The target is an ATP-dependent DNA ligase from Bradyrhizobium, or possibly one domain of it: MAKLAPVGPDWVYEIKHDGYRLMVRKHDDRVRVFTRRGADWTARFPRIIQAARKIKATSFLLDGEGIVYDGKGMPNFALLHSREYDNEVSLCAFDLLELAGTEVRKQPLDERKSLLADLLMKVKDGVEFNEHIEGAGPMIFEHACKLGHEGIVAKRKDLPYESGRSRRWLKIKNPHSPAAKRVEDGSF

The starting binder is a nanobody: QVQLVESGGGMVQPGGSLRLSCAASGFIFKLYSMSWVRRAPGKGPEWVSYINGIDGSTDYADSVKGRFTISRDNAKNTLYLQMNSLKPEDTALYYCARAMHYGGGLIYDIWGQGTQVTVSS

The site centres on a target helix carrying acidic D110, E111 and D118 alongside hydrophobic L115 and L119, with L99 on a nearby strand and T102 and E134 in loops. All three of the nanobody's binding loops, CDR1 to CDR3, reach it. Numbering is sequential along each chain and follows no antibody scheme.

The structures and binding effects here are computed estimates that would need experiments to confirm. Each round edits the best design so far, called the reference.

## Round 1: M100Q

The model predicts impaired binding for M100Q. In CDR3, M100 rests against target D110, E111 and S114. Glutamine is similar in length but more polar, so it may pack less well, though the variant cannot be placed reliably enough to tell.

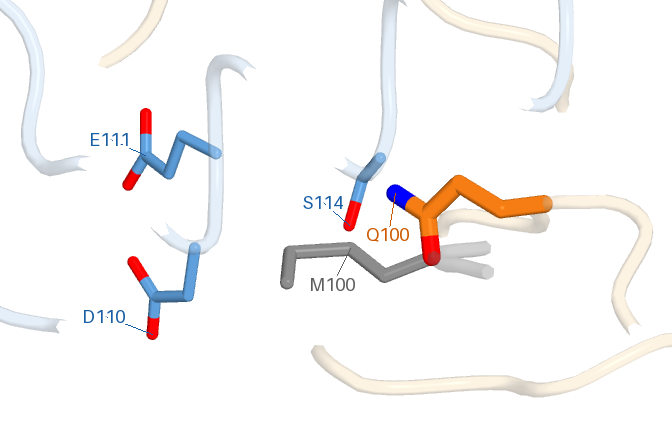
M100Q, with the old side chain in gray, the new one in orange, and target D110, E111 and S114 in blue. Here and below, any dashes link polar atoms that lie close in one sampled model; only those that persist from model to model count as bonds in the text.

## Round 2: S33D

With S33D introduced, predicted affinity falls. In CDR1, S33 hydrogen-bonds to target D118. The new geometry is uncertain, but aspartate would plausibly trade that bond for repulsion between two acids.

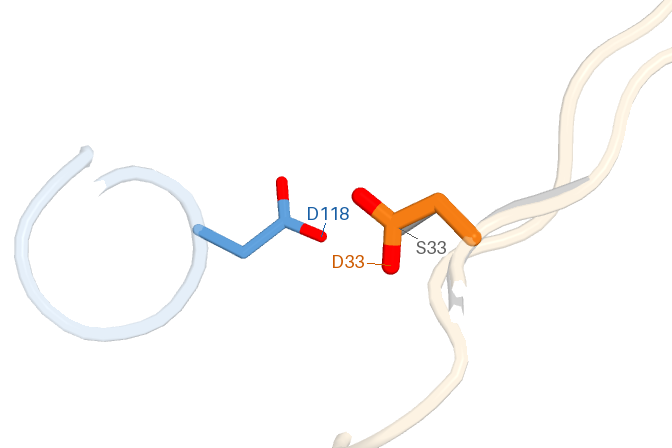
S33D laid onto the reference's pose, with target D118.

## Round 3: Y102L

In the Y102L variant, modelled recognition of the target is poorer. This CDR3 tyrosine lies against target D110 and E134 and hydrogen-bonds to E134 and K157. Leucine's side chain cannot form such bonds, a likely cost, although its own contacts are unresolved.

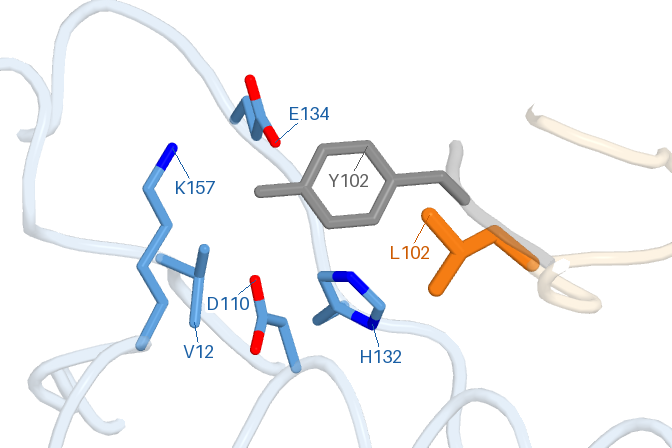
Y102L laid onto the reference's pose, with target V12, D110, H132, E134 and K157.

## Round 4: S57T

The S57T variant is expected to bind worse. In CDR2, S57 only grazes target K122, and the variant has no dependable pose. The contacts do not explain why an extra methyl group hurts.

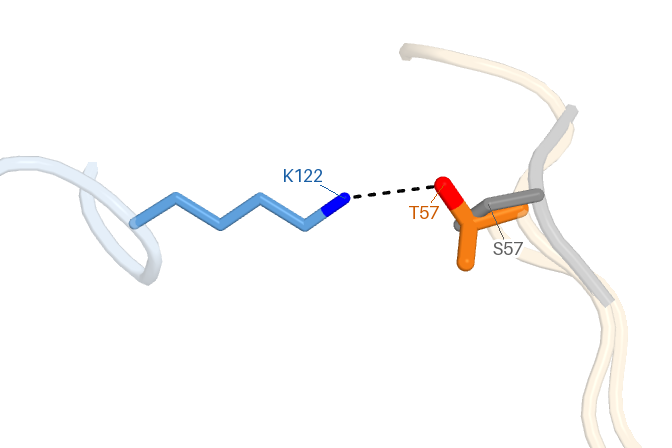
S57T with target K122.

## Round 5: R98K and M100L

The computed verdict on R98K with M100L is an impaired binder. In CDR3, R98 forms a salt bridge with target E111, which binder M100 also touches. Lysine may pair less well, or branched leucine may fit poorly, but the placement is uncertain and neither edit is tested alone.

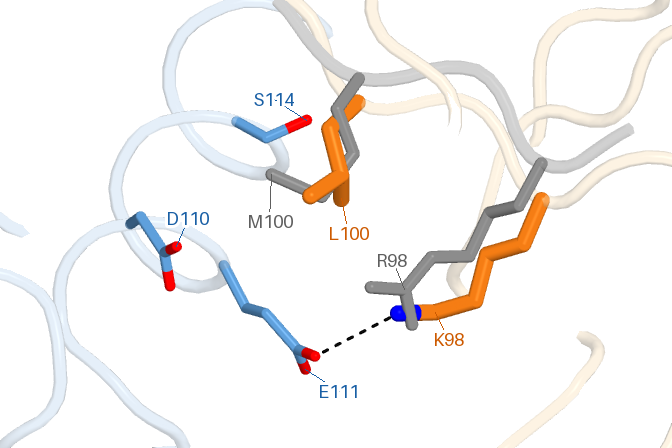
R98K and M100L with target D110, E111 and S114.

## Round 6: I54L

For I54L, the model reports improved binding, and this variant replaces the starting design as the reference. The CDR2 leucine touches the same target residues as isoleucine: L99, D118 and L119. Nearby, binder N52 gains a hydrogen bond to target D118, so moving the side chain's branch point may let the loop settle better.

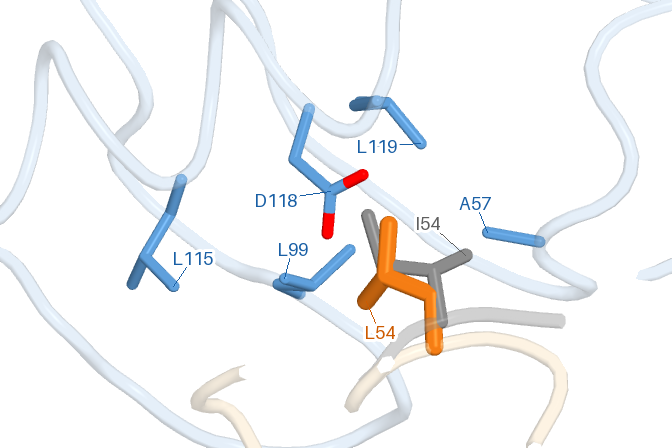
I54L with target A57, L99, L115, D118 and L119.

## Round 7: M100R

With M100R in place, predicted affinity falls sharply. A positive charge looks attractive here, since methionine lies against target D110 and E111. Yet no reliable complex emerges, and the contacts leave the drop unexplained.

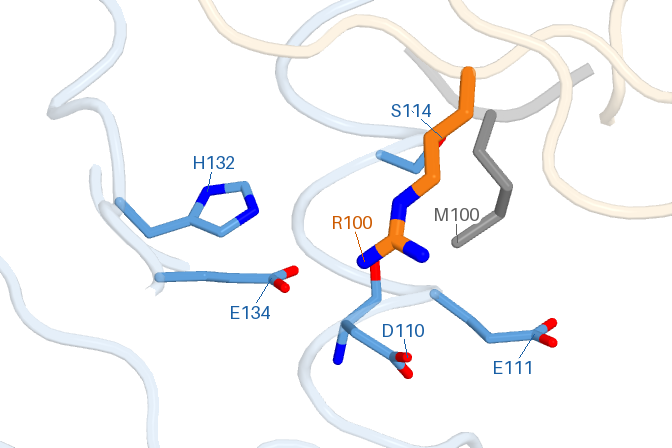
M100R with target D110, E111, S114, H132 and E134.

## Round 8: N52R and M100R

In the variant combining N52R and M100R, predicted recognition is better, and both edits join the reference. Where N52 made a hydrogen bond to target D118, R52 makes a salt bridge and also bonds to its backbone. Binder R100 trades methionine's broader packing for contact and a salt bridge with target D110. Elsewhere, the binder's G103 backbone bonds to target E131, while its H101 loses packing against target S114.

Only N52R separates this variant from the previous one, which suggests that a firmer hold on D118 accommodates or outweighs R100.

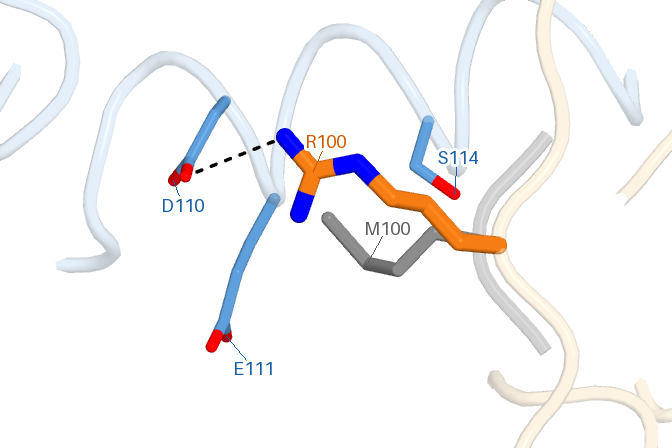
M100R with target D110, E111 and S114.

## Round 9: L31I and H101Y

The variant with L31I and H101Y is expected to bind far worse. In CDR1, I31 keeps target T102 and L115 but loses L99. In CDR3, Y101 reaches target M121 but gives up the backbone hydrogen bond to S114.

Among other shifts, binder I28, K30 and G103 lose contacts, while R100 and Y102 gain some. The interface seems to rearrange, and neither edit can be blamed alone.

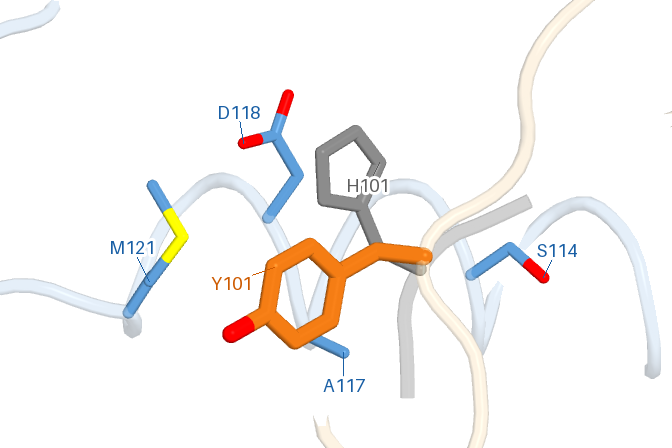
H101Y with target S114, A117, D118 and M121.

## Round 10: I28H and R100A

The computed verdict on I28H with R100A is a greatly impaired binder. In CDR1, I28 leans on target T102 and Q107, where the more polar histidine may fit poorly. Alanine cannot keep R100's salt bridge to target D110. Either change could matter, and there is no trustworthy pose to consult.

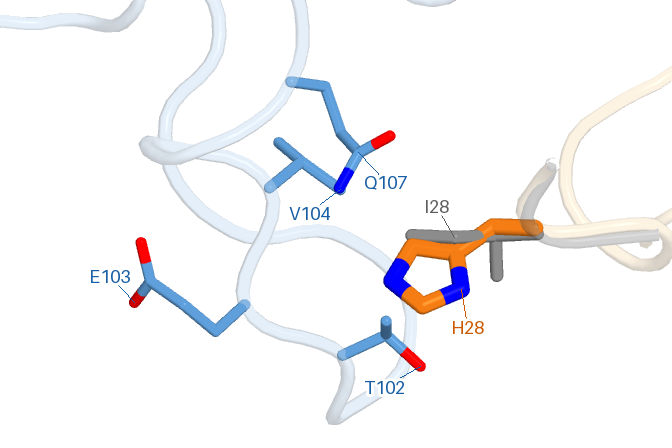
I28H laid onto the reference's pose, with target T102, E103, V104 and Q107.

## Round 11: Y32F

The model predicts improved binding for Y32F, which is carried forward. This CDR1 ring loses its hydrogen bond to target E111 but still rests against E111 and L115. Binder K30, R98 and H101 gain packing against target T102, E111 and S114, respectively.

Removing the hydroxyl may allow a snugger fit, apparently enough to offset also losing the R100 salt bridge to target D110 and the G103 bond to target E131.

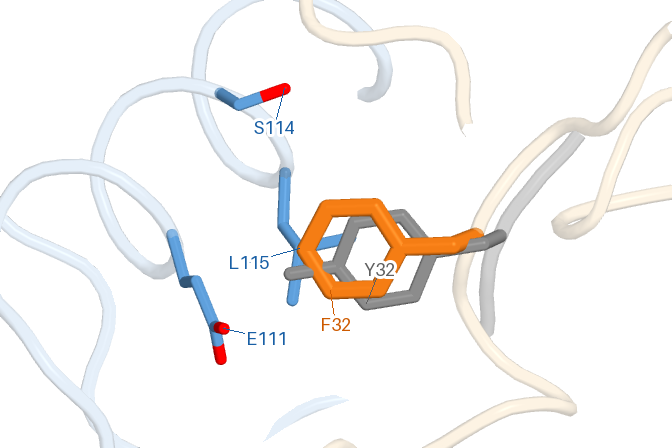
Y32F with target E111, S114 and L115.

## Round 12: I28L

With I28L introduced, predicted affinity holds about steady, and the reference keeps I28. Both side chains touch target T102 and Q107, suggesting that this spot accepts either hydrophobic shape.

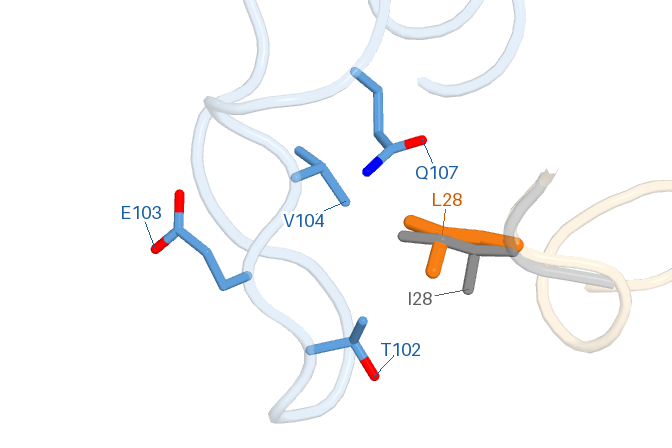
I28L with target T102, E103, V104 and Q107.

## Round 13: G104R

In the G104R variant, modelled recognition is poorer. This CDR3 glycine just brushes target E131, and arginine finds no lasting partner. The loop may need glycine's flexibility or small size.

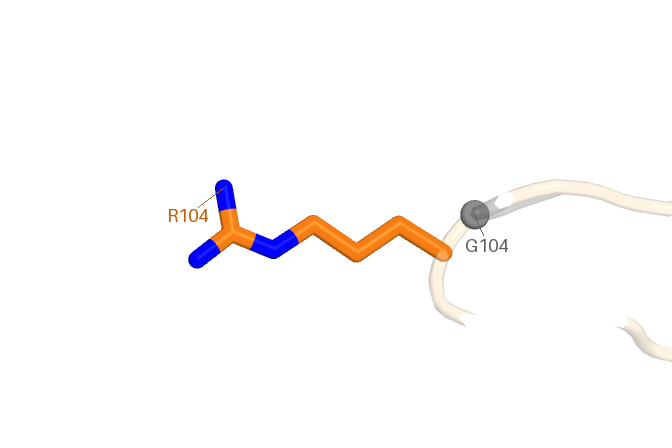
G104R, with no target residue close enough to draw.

## Round 14: R52N

The R52N variant is expected to bind far worse. Asparagine hardly reaches target D118, losing arginine's salt bridge and its bond to the backbone. Binder L54 also loses contact with D118, and binder H101 lets go of target S114. This supports R52 as an anchor for its neighbours, despite the like charge of target K122 nearby.

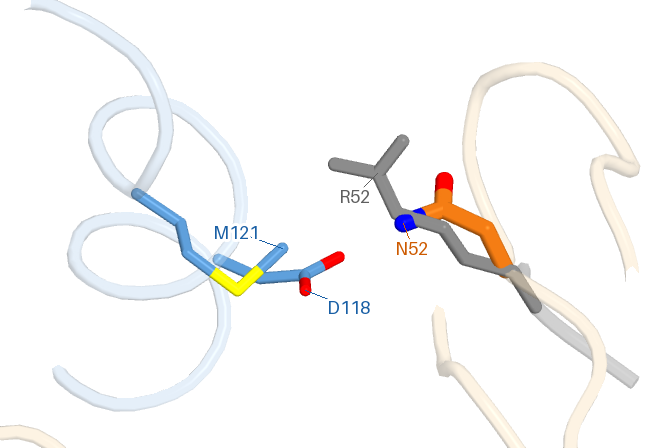
R52N with target D118 and M121.

## Round 15: K30I and L31F

The computed verdict on K30I with L31F is a much weaker binder. Isoleucine lacks the polar tip of K30, a residue that hydrogen-bonds to target T102. Phenylalanine may crowd the space L31 fills among target L99, T102 and L115. With the edits paired and the pose uncertain, both explanations are tentative.

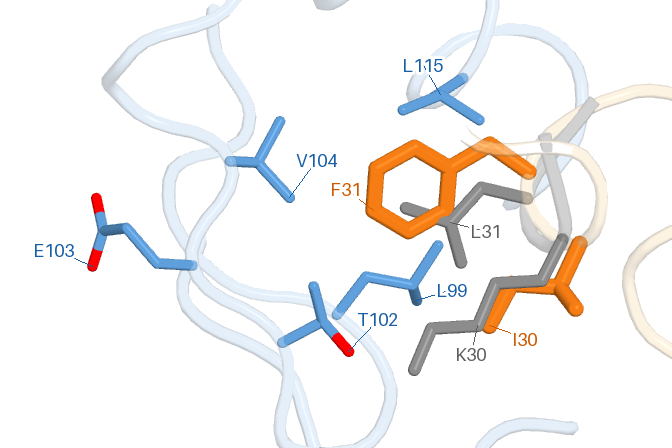
K30I and L31F with target L99, T102, E103, V104 and L115.

## Round 16: G104M

For G104M, the model reports impaired binding. Glycine's faint touch on target E131 gives way to no stable contact. Since charged and hydrophobic replacements both fare worse, added bulk or lost backbone freedom is the likelier cause.

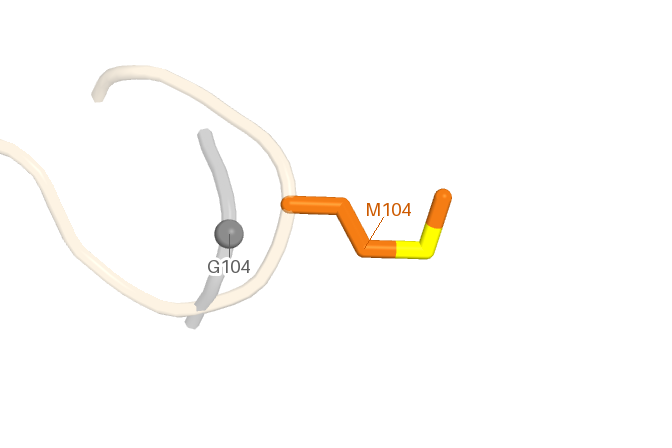
G104M, with no target residue near enough to show.

## What this target wants

The best design carries Y32F, N52R, I54L and M100R, and is predicted to bind far better than the start, with a confidently modelled interface: QVQLVESGGGMVQPGGSLRLSCAASGFIFKLFSMSWVRRAPGKGPEWVSYIRGLDGSTDYADSVKGRFTISRDNAKNTLYLQMNSLKPEDTALYYCARARHYGGGLIYDIWGQGTQVTVSS

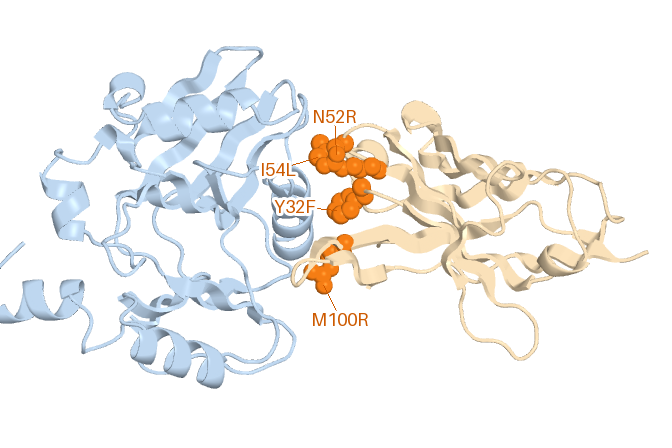
The final complex, with the target in pale blue, the binder in pale orange, and side chains that differ from the start as orange spheres.

The predictions favor arginines facing the target's acids. The clearest case is binder R52 on target D118, joined by R98 on E111 and R100, which now pairs with E134. Beside them, binder L31, F32 and L54 cover the hydrophobic patch of target L99, L115 and L119, with leucine preferred over isoleucine at 54 and phenylalanine over tyrosine at 32. Binder K30, H101 and Y102 add hydrogen bonds to target T102, S114 and E134, respectively, while position 28 accepts isoleucine or leucine.

On the binder, the predictions argue against an acid at 33, threonine at 57, leucine at 102 and long side chains at 104. They also warn that charge alone is not enough: arginine at 100 fares well only when arginine at 52 accompanies it.